Editing a minibinder against pyridoxine/pyridoxamine 5'-phosphate oxidase

The target is pyridoxine/pyridoxamine 5'-phosphate oxidase, an enzyme that helps make the active form of vitamin B6.

Target sequence: MDISKLRKKYEEEGIDSATALGDPIEQFKIWYVQAKEAVIPEPDAAVIASVNEEEYPSSRFVLVRKVDGDGFVFFTNYRSDKATSFALSPKVSLTFGWLPLHRQIRIHGLVEVATEKESDEYFSQRPRGHQIGAWASPQGQVIQDRKTLEGRYKEISERFGDGPIPRPEHWGGYRIRPTMVEFWQGRPDRLHDRLRYTRGSDGWLIQRLAP

Starting minibinder: HNMSNEEIVFEQIQKLYKAVREGDIKEAKKALEEIKERDPDQFYYHKAWLSIIYDEDVELYFLLSEF

Predicted complex (target, then binder):
């Protein structure tokens, strides 16, 4: 099935509160599987926005590697600029753009550090080169040149030899616990569907929004 | 069955992202070379996208700088 047929199918189906799942994470997982079936390259890529120490909105792409009943998880360097912002202001947003299917998902949530167990488990499954890179990269810091980074990579590789590489303390996961999730589906006649889930005391309120 | 140039490029793009996810630099390089030869516009698009979304991948950084 090619992407144009899938796009037409989903545009004709739309999304409606009567047929959508009550849990927005479960609804997200359905759309995520459909994005993978459409062969969208890296459908787990999302823009995360946060408020930095200067109170500016700041955003960048992240890869959301895990989605479960407790939210959305990505992994990064804890010393990065984005991580500093999370410590100061935990309110964040995520935006997925699955534009080949005429879809967008907007998420508001609270970010927290993932557990050490969760971060260790994910790290241990990474390819060895990624593990060495996590130790070697000073992400966002000024370096003299590429040769310096190559030297750090080689030093780390030699340090661990053929043995297991433990997770560095500065690398791990963040979990975003959603408080709002909005699904956007393009339709053939410009009347797109917007279905917004808002966290309540006893579950989720689902509302259709005007375009 | 003979694949069109566009079908081959599409297949190589899928192989590229799979190789990057798996840390398989050799396969990622082969896919990049094939895409660049057949469709330079697609090559530069995906080189840029990979640089943005895999910005913490040191091995990929080294690979992409060869191109």
């Amino acid at each position: 099935m090619d992407i144009s047929k899938l796009r037409k199918k989903y545009e004709e189906e739309g999304i409606d509160s009567a047929t959508a799942l009550g849990d927005p994470i479960e609804q997200f997982k359905i759309w995520y599987v459909q994005a993978k079936e459409a062969v969208i390259p890296e459908p787990d890529a999302a823009v995360i926005a946060s408020v930095n120490e200067e109170e500016y909105p700041s955003s960048r792409f992240v890869l959301v590697r895990k989605v479960d009943g407790d939210g959305f998880v990505f992994f990064t360097n804890y010393r990065s600029d984005k991580a500093t912002s999370f410590a100061l202001s935990p309110k964040v947003s995520l935006t997925f753009g699955w534009l080949p299917l005429h879809r967008q998902i907007r998420i508001h949530g609270l970010v927290e550090v993932a557990t050490e167990k969760e971060s260790d488990e994910y790290f241990s499954q990474r390819p060895r080169g990624h593990q060495i890179g996590a130790w070697a990269s000073p992400q966002g810091q000024v370096i003299q040149d590429r040769k310096t980074l190559e030297g750090r990579y080689k030093e780390i590789s030699e340090r661990f030899g053929d043995g297991p590489i433990p997770r560095p303390e500065h690398w791990g996961g963040y979990r975003i616990r959603p408080t709002m999730v909005e699904f956007w589906q393009g339709r053939p006649d410009r009347l797109h569907d917007r279905l917004r889930y808002t966290r309540g005391s006893d579950g989720w309120l689902i509302q259709r929004l005007a375009p | 069955h003979n694949m069109s140039n566009e079908e081959i490029v599409f297949e190589q793009i899928q192989k590229l992202y799979k190789a990057v996810r798996e840390g398989d630099i050799k396969e990622a390089k082969k896919a990049l070379e094939e895409i660049k030869e057949r469709d330079p516009d697609q090559f530069y698009y995906h080189k840029a996208w990979l640089s943005i979304i895999y910005d913490e991948d040191v091995e990929l950084y080294f690979l992409l700088s060869e191109f």

Every structure and every effect on binding described here was computed, not measured in an experiment.

The first mutant carried three replacements: I53V in helix 3, D57N in the loop after it, and F62L in helix 4. Together they were predicted to be beneficial, and the mutant became the new reference. Ile53 had touched the target's Glu42, Phe61 and Leu63; Val53 kept only the last two. Asn57 held the hydrogen bond that Asp57 had made to the target's His130 and also rested against that residue. Leu62 kept its backbone hydrogen bond to Arg146 and its contacts with Arg146, Glu150 and Tyr153, losing only Leu149. Shape and greasiness were thus largely preserved at both hydrophobic positions, which may be why the smaller side chains were tolerated, but the gain can't be assigned to any one replacement.

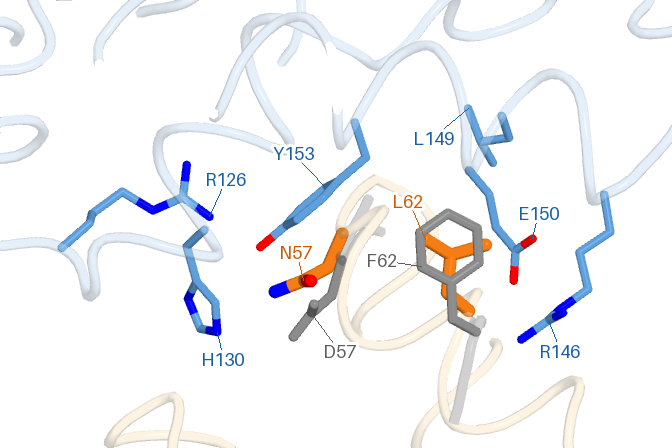
Close-up of F62L and D57N, with old side chains in gray, new ones in orange, and the target's Arg126, His130, Arg146, Leu149, Glu150 and Tyr153 in blue. Dashes in these pictures mark polar contacts in a single prediction; the text goes by what most predictions agree on, which may be fewer bonds.

The next mutant combined E22G, near the end of helix 1, with V53Y in helix 3 and L62G in helix 4. It was computed to be strongly unfavorable, so the reference stayed. Glu22 had only grazed the target's Pro127, whereas Val53 lay against Phe61 and Leu63, and Leu62 against Arg146, Glu150 and Tyr153. The model could not place the new residues reliably, so their contacts can't be compared. One plausible factor is that glycine has no side chain with which to replace leucine's greasy surface, though the bulkier, more polar Tyr53 changed at the same time.

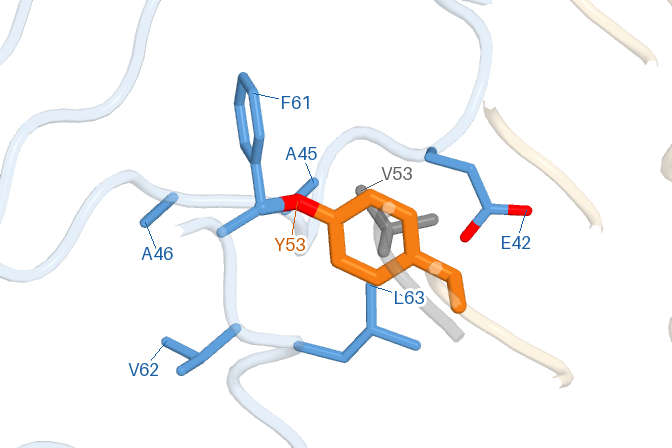
Close-up of V53Y with the target's Glu42, Ala45, Ala46, Phe61, Val62 and Leu63.

Two replacements came next: G23W, in the loop after helix 1, and V53L in helix 3. The pair was predicted to boost binding, and it was carried forward as the reference. Gly23 had made only faint contact with the target's Pro127 and His130; Trp23 lay firmly against both, and against Gly129. Leu53 regained Glu42 and added Ala45 while holding Phe61 and Leu63. Both changes put more hydrophobic surface against the target, a likely reason for the improvement, although the two were not tested apart.

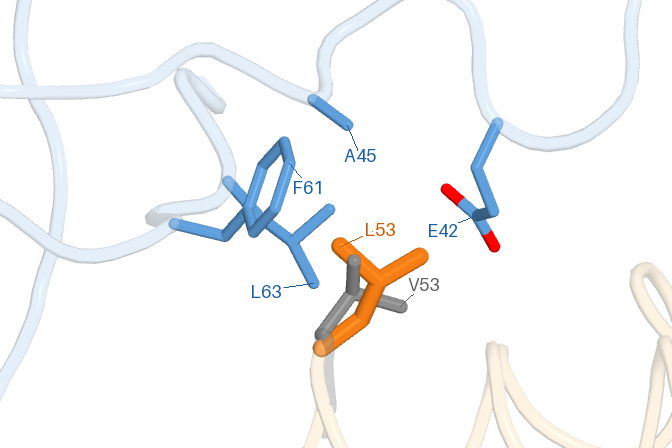
Close-up of V53L with the target's Glu42, Ala45, Phe61 and Leu63.

E22D, W23G and N57D were then made together, the last two restoring residues from the starting design. This mutant ranked worse by a plain margin and was dropped. Asp22 grazed Pro127 just as Glu22 had. Gly23 fell back to faint contact with Pro127 and His130. Asp57 did form a hydrogen bond to His130, where Asn57 in the reference had only brushed it and Arg126. That extra bond evidently did not make up for the rest, and the lost tryptophan surface is a reasonable suspect.

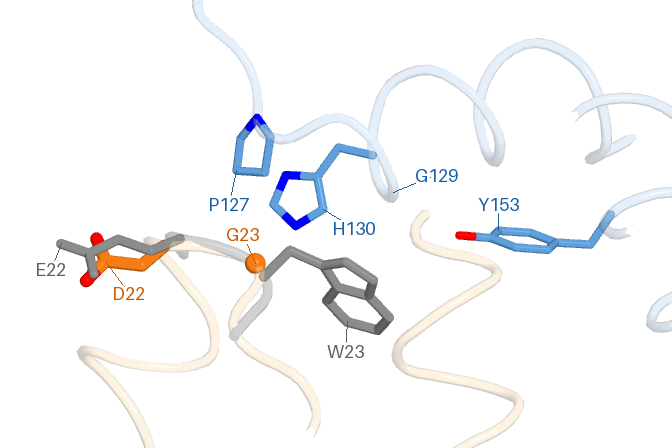
Close-up of W23G and E22D with the target's Pro127, Gly129, His130 and Tyr153.

The following mutant changed helix 1 in three places: F10V, R21Y and E22Y. It was predicted to be highly deleterious, and the reference was kept. Phe10 had rested on the target's Val39, and Arg21 had paired its positive charge with Glu42, despite sitting close to the like-charged Arg65. Glu22 had little contact to lose. The new side chains had no trustworthy placement, but tyrosine carries no positive charge, so the salt bridge from position 21 could not have survived. How much that mattered, relative to the smaller Val10, is unknown.

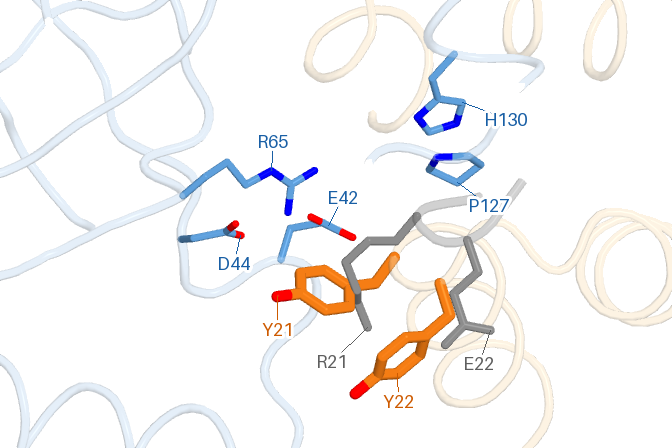
Close-up of R21Y and E22Y with the target's Glu42, Asp44, Arg65, Pro127 and His130.

F10L in helix 1 was next joined by L62Q and E66Q in helix 4. The mutant ranked far worse than the reference and was not kept. Leu10 lost the steady contact with Val39. Gln62 kept only Glu150, giving up Arg146, Leu149, Tyr153 and the backbone hydrogen bond. Gln66, being neutral, could not maintain the salt bridge that Glu66 had made with Arg146. Three sets of contacts weakened at once, which fits the large drop but does not rank their importance.

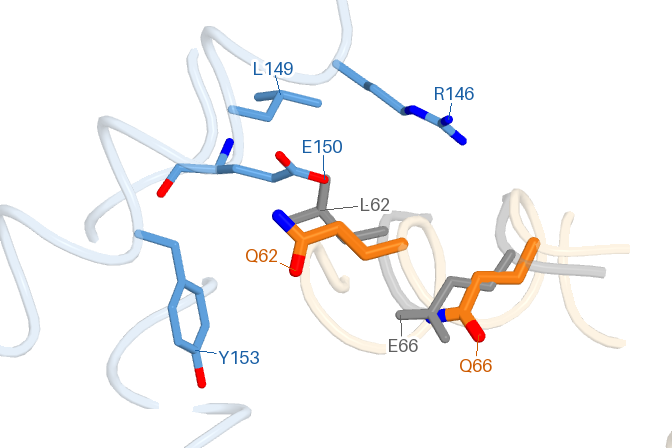
Close-up of L62Q and E66Q with the target's Arg146, Leu149, Glu150 and Tyr153.

Another triple mutant brought together W49R and L53I in helix 3 and Y61F in helix 4. Binding was predicted to diminish greatly, and the design was set aside. In the reference, Trp49 lay on the target's Phe61, Leu53 reached Glu42, Ala45, Phe61 and Leu63, and Tyr61 touched Leu149. No replacement had a dependable pose. Of the three, W49R is the most drastic in chemistry, placing a positive charge where an aromatic ring had met another aromatic ring, so it is the likeliest culprit, though not a proven one.

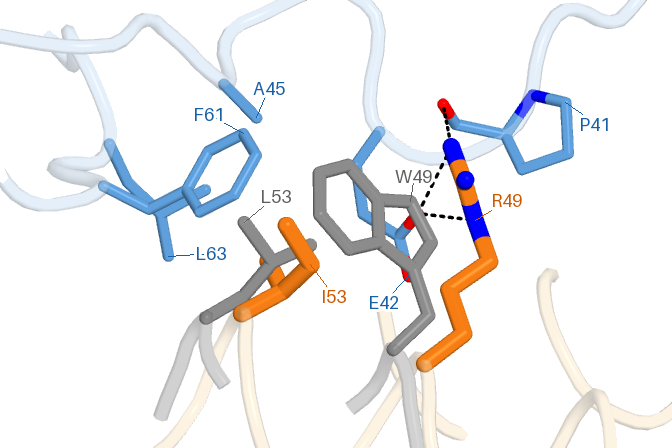
Close-up of L53I and W49R with the target's Pro41, Glu42, Ala45, Phe61 and Leu63.

E22S in helix 1 and L62Q in helix 4 formed the next pair. It was computed to be strongly unfavorable, leaving the reference in place. Ser22 brushed Pro127 much as Glu22 had, so little changed there. Gln62 gained a hydrogen bond to Glu150 but lost its contacts with Arg146, Leu149 and Tyr153, along with the backbone hydrogen bond. Because position 22 was nearly unchanged in contact, the result points mainly to position 62, where a polar side chain seems a poor substitute for a greasy one.

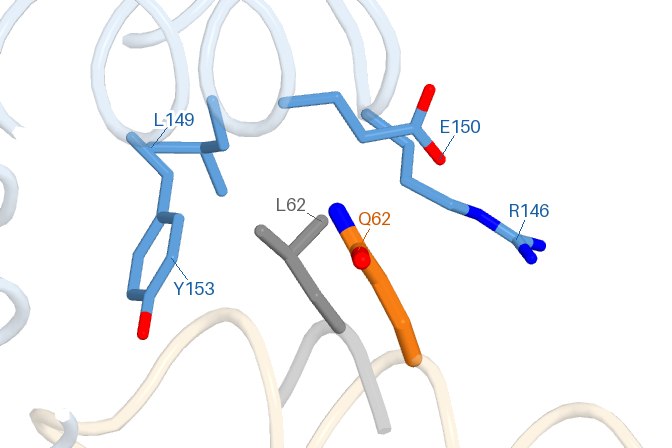
Close-up of L62Q with the target's Arg146, Leu149, Glu150 and Tyr153.

The mutant after that held L53F and Y54F in helix 3 and L62I in helix 4. It ranked much worse, and the reference was unchanged. Leu53 and Leu62 had each touched four target residues, while Tyr54 had made hydrogen bonds to Glu42 and Arg65 and rested on Leu63. The new side chains were not confidently positioned. Phenylalanine lacks tyrosine's hydroxyl, so the hydrogen bonds from position 54 could not be kept, which may explain part of the loss.

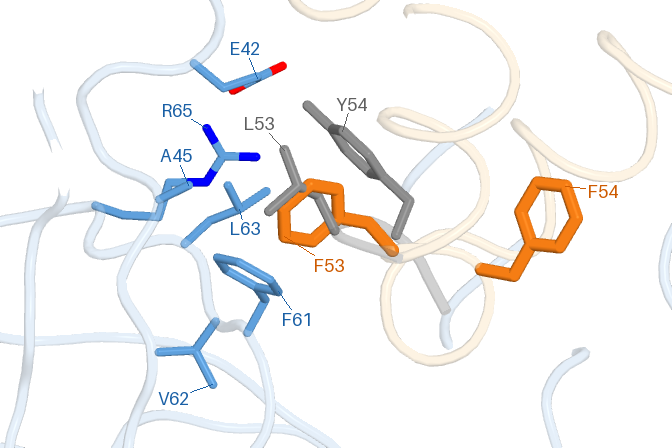
Close-up of L53F and Y54F with the target's Glu42, Ala45, Phe61, Val62, Leu63 and Arg65.

W23E, in the loop after helix 1, was paired with S65D in helix 4. Despite new charge pairing, the mutant was predicted to be severely deleterious and went no further. Glu23 formed a salt bridge with the target's Arg126 and a hydrogen bond to His130, but lost Gly129. Asp65 replaced the hydrogen bond from Ser65 to Arg146 with a salt bridge. Elsewhere, Phe10 let go of Val39 and the backbone of Val20 lost its hydrogen bond to His130. The local contacts alone don't account for so large a drop; losing the broad aromatic surface at position 23 may have contributed.

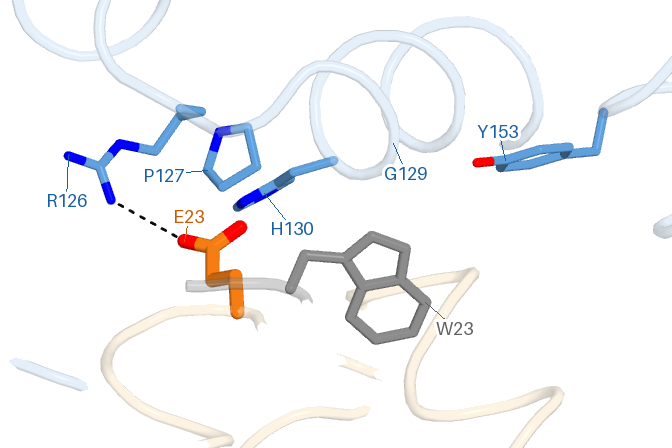
Close-up of W23E with the target's Arg126, Pro127, Gly129, His130 and Tyr153.

Three hydrophobic replacements followed: F10W and I13W in helix 1, and V58L in helix 4. The combination was computed to be very unfavorable and was rejected. Trp10 no longer held Val39. Trp13 did better locally, settling on Pro41, which Ile13 had only grazed. Leu58 kept Leu149 and picked up Tyr153 but lost Gly133 and Ala136, two small residues. Larger side chains may simply not have suited positions 10 and 58, even though all three replacements were greasy.

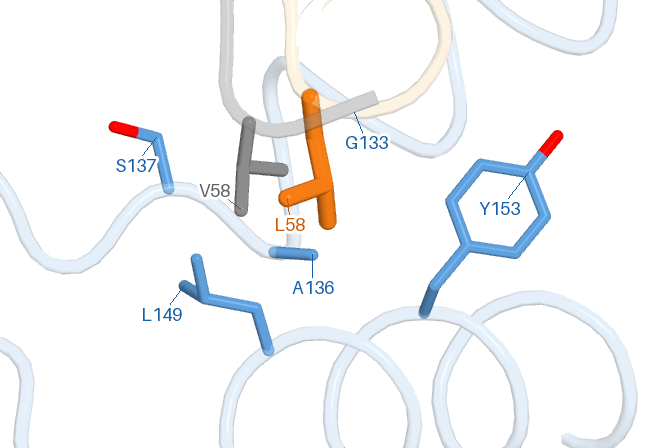
Close-up of V58L with the target's Gly133, Ala136, Ser137, Leu149 and Tyr153.

The next set was Y17R in helix 1, W23Y in the following loop and Y54W in helix 3. This mutant ranked far below the reference, which remained as before. Tyr17 had rested on Pro41 and Glu42, Trp23 on Pro127, Gly129 and His130, and Tyr54 had hydrogen-bonded to Glu42 and Arg65. None of the replacements could be placed with confidence. Y17R removed an aromatic ring and added a charge, but the other two changes kept aromatic character, so the cause stays open.

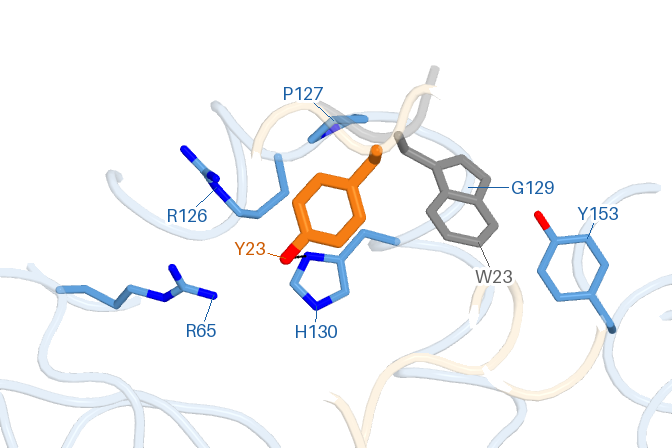
Close-up of W23Y with the target's Arg65, Arg126, Pro127, Gly129, His130 and Tyr153.

Y17L in helix 1 was then tried with N57R in the loop before helix 4. The pair was predicted to be deleterious, by a plain rather than a large margin, and was not adopted. Leu17 still touched Pro41 and Glu42. Arg57 merely brushed His130 and Trp171. The clearer losses were at unedited residues: Tyr54 gave up its hydrogen bond to Glu42, and Glu56 its contacts with Thr76, while Asp55 gained a salt bridge with Lys82. Placing a positive charge at position 57, near Arg126, may have been unhelpful.

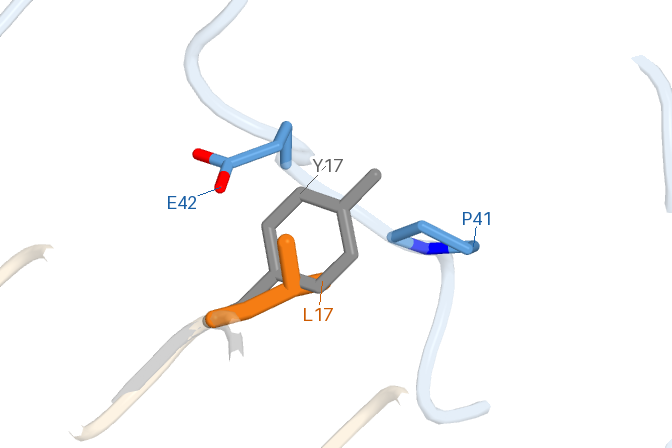
Close-up of Y17L with the target's Pro41 and Glu42.

A further pair comprised I52V in helix 3 and V58Y in helix 4. It was predicted to diminish binding sharply, so the reference stood. Val52 retained the contact with Phe61. Tyr58 held on to Leu149 but lost Gly133 and Ala136, and nearby Glu59 moved off His130. With position 52 little altered, the bulk of Tyr58 is the stronger suspect: it seems too large to settle against the small residues that Val58 had met.

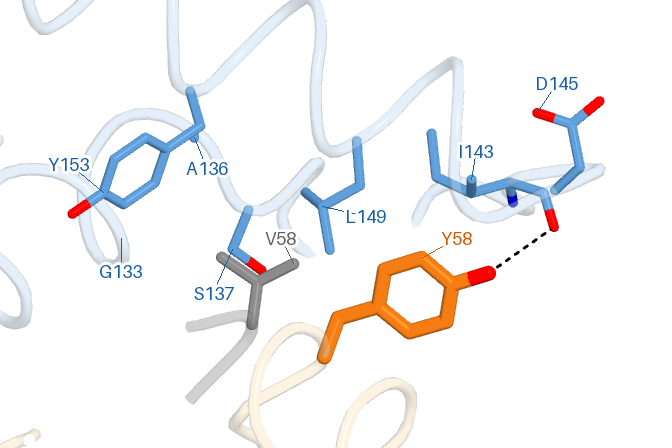
Close-up of V58Y with the target's Gly133, Ala136, Ser137, Ile143, Asp145, Leu149 and Tyr153.

W23S in the loop, L53F in helix 3 and E66Q in helix 4 were combined next. The mutant ranked far worse and was discarded. Ser23 still met Pro127 and His130 but not Gly129. Phe53 preserved all four of Leu53's target contacts. Gln66 lost the salt bridge with Arg146, and the backbone hydrogen bond from Leu62 to that same arginine vanished too. Weaker engagement of Arg146 and the small, polar Ser23 both fit the result; neither is isolated.

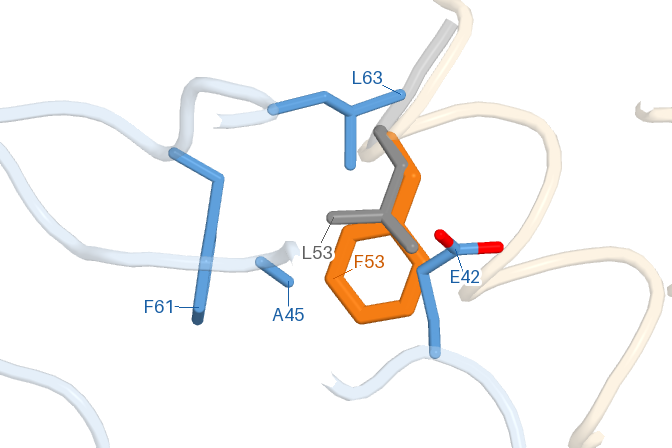
Close-up of L53F with the target's Glu42, Ala45, Phe61 and Leu63.

Another mutant combined K26E in helix 2 with Y45E and W49Y in helix 3. It was computed to be strongly unfavorable and was not carried forward. Positions 26 and 45 had no steady target contact before or after. Tyr49 shifted from Phe61 to Pro41, while Phe10 lost Val39 and Val20's backbone lost its bond to His130. The smaller ring at position 49 may have been less able to cover Phe61, but two new negative charges elsewhere in the binder cloud that reading.

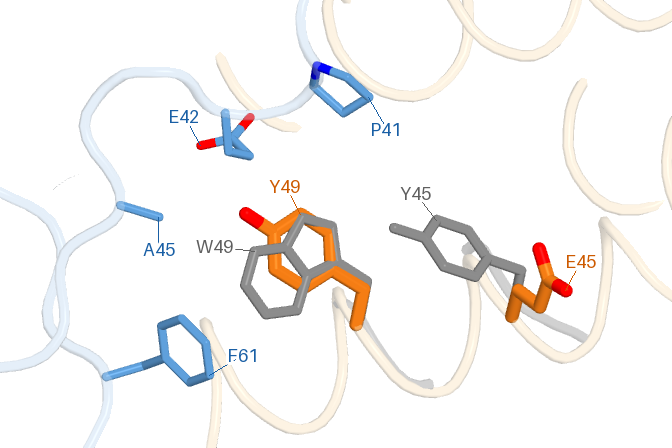
Close-up of W49Y and Y45E with the target's Pro41, Glu42, Ala45 and Phe61.

E11L in helix 1, L53I in helix 3 and L60V in helix 4 made up the next mutant. It was predicted to be beneficial and became the reference. Leu11 had no steady target contact, as with Glu11, and Val60 only skimmed His130. Ile53, the residue found in the starting design, kept Glu42, Phe61 and Leu63 while giving up Ala45. Elsewhere, Ile13 settled on Pro41 and the backbone of Arg21 gained a hydrogen bond to His130. These modest shifts don't clearly explain the improvement, and the three replacements were not separated.

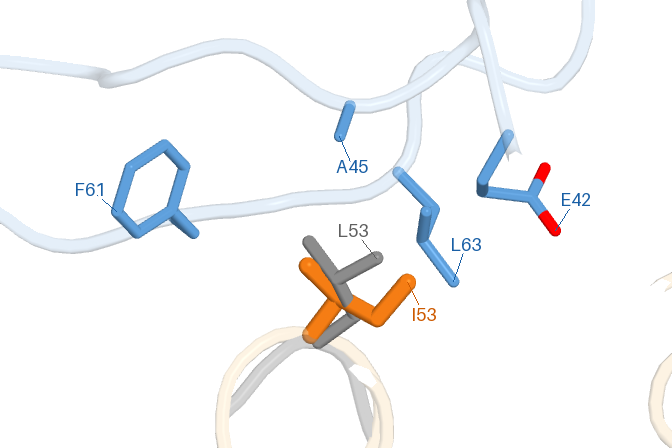
Close-up of L53I with the target's Glu42, Ala45, Phe61 and Leu63.

That mutant closed the series as the overall best, and it was predicted to be far better than the starting design. It differs from the start by E11L, G23W, D57N, L60V and F62L.

Final minibinder: HNMSNEEIVFLQIQKLYKAVREWDIKEAKKALEEIKERDPDQFYYHKAWLSIIYDENVEVYLLLSEF

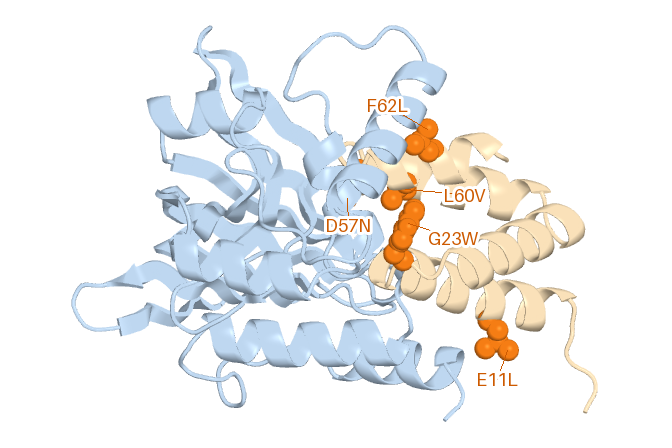
The whole final complex, with the target in pale blue, the binder in pale orange, and the side chains that differ from the start as orange spheres.

What the predictions favor against this target is a mostly hydrophobic binding face edged with well-matched polar contacts. At binder position 53, the aliphatic residues Val, Leu and Ile all appeared in improved designs, meeting the target's Phe61 and Leu63; Tyr and Phe appeared only in poor combinations. Trp49 covers Phe61, and both Arg and Tyr there accompanied large losses. Trp23 is favored beside Pro127, Gly129 and His130, since Gly, Glu, Tyr and Ser all came with setbacks, though never alone.

In helix 4, Leu62 suits the patch formed by Arg146, Leu149, Glu150 and Tyr153. Gln is the clearest choice to avoid there, while the evidence against Gly and Ile is more entangled. Val58 fits beside Gly133 and Ala136, where larger Leu and Tyr lost contact. Phe10 is worth keeping against Val39, as Val, Leu and Trp all featured in much weaker designs.

Among the polar positions, keeping Tyr54 near Glu42 and Arg65, Arg21 near the acidic Glu42 and Asp44, and Glu66 near Arg146 is the cautious choice, although each was changed only alongside other residues. Asn57 is likewise favored over Asp or Arg, with the same caveat. Finally, a new salt bridge or hydrogen bond is no guarantee of a better prediction: Glu23 and Gln62 each gained one while losing hydrophobic contact, and both belonged to designs that fell far behind.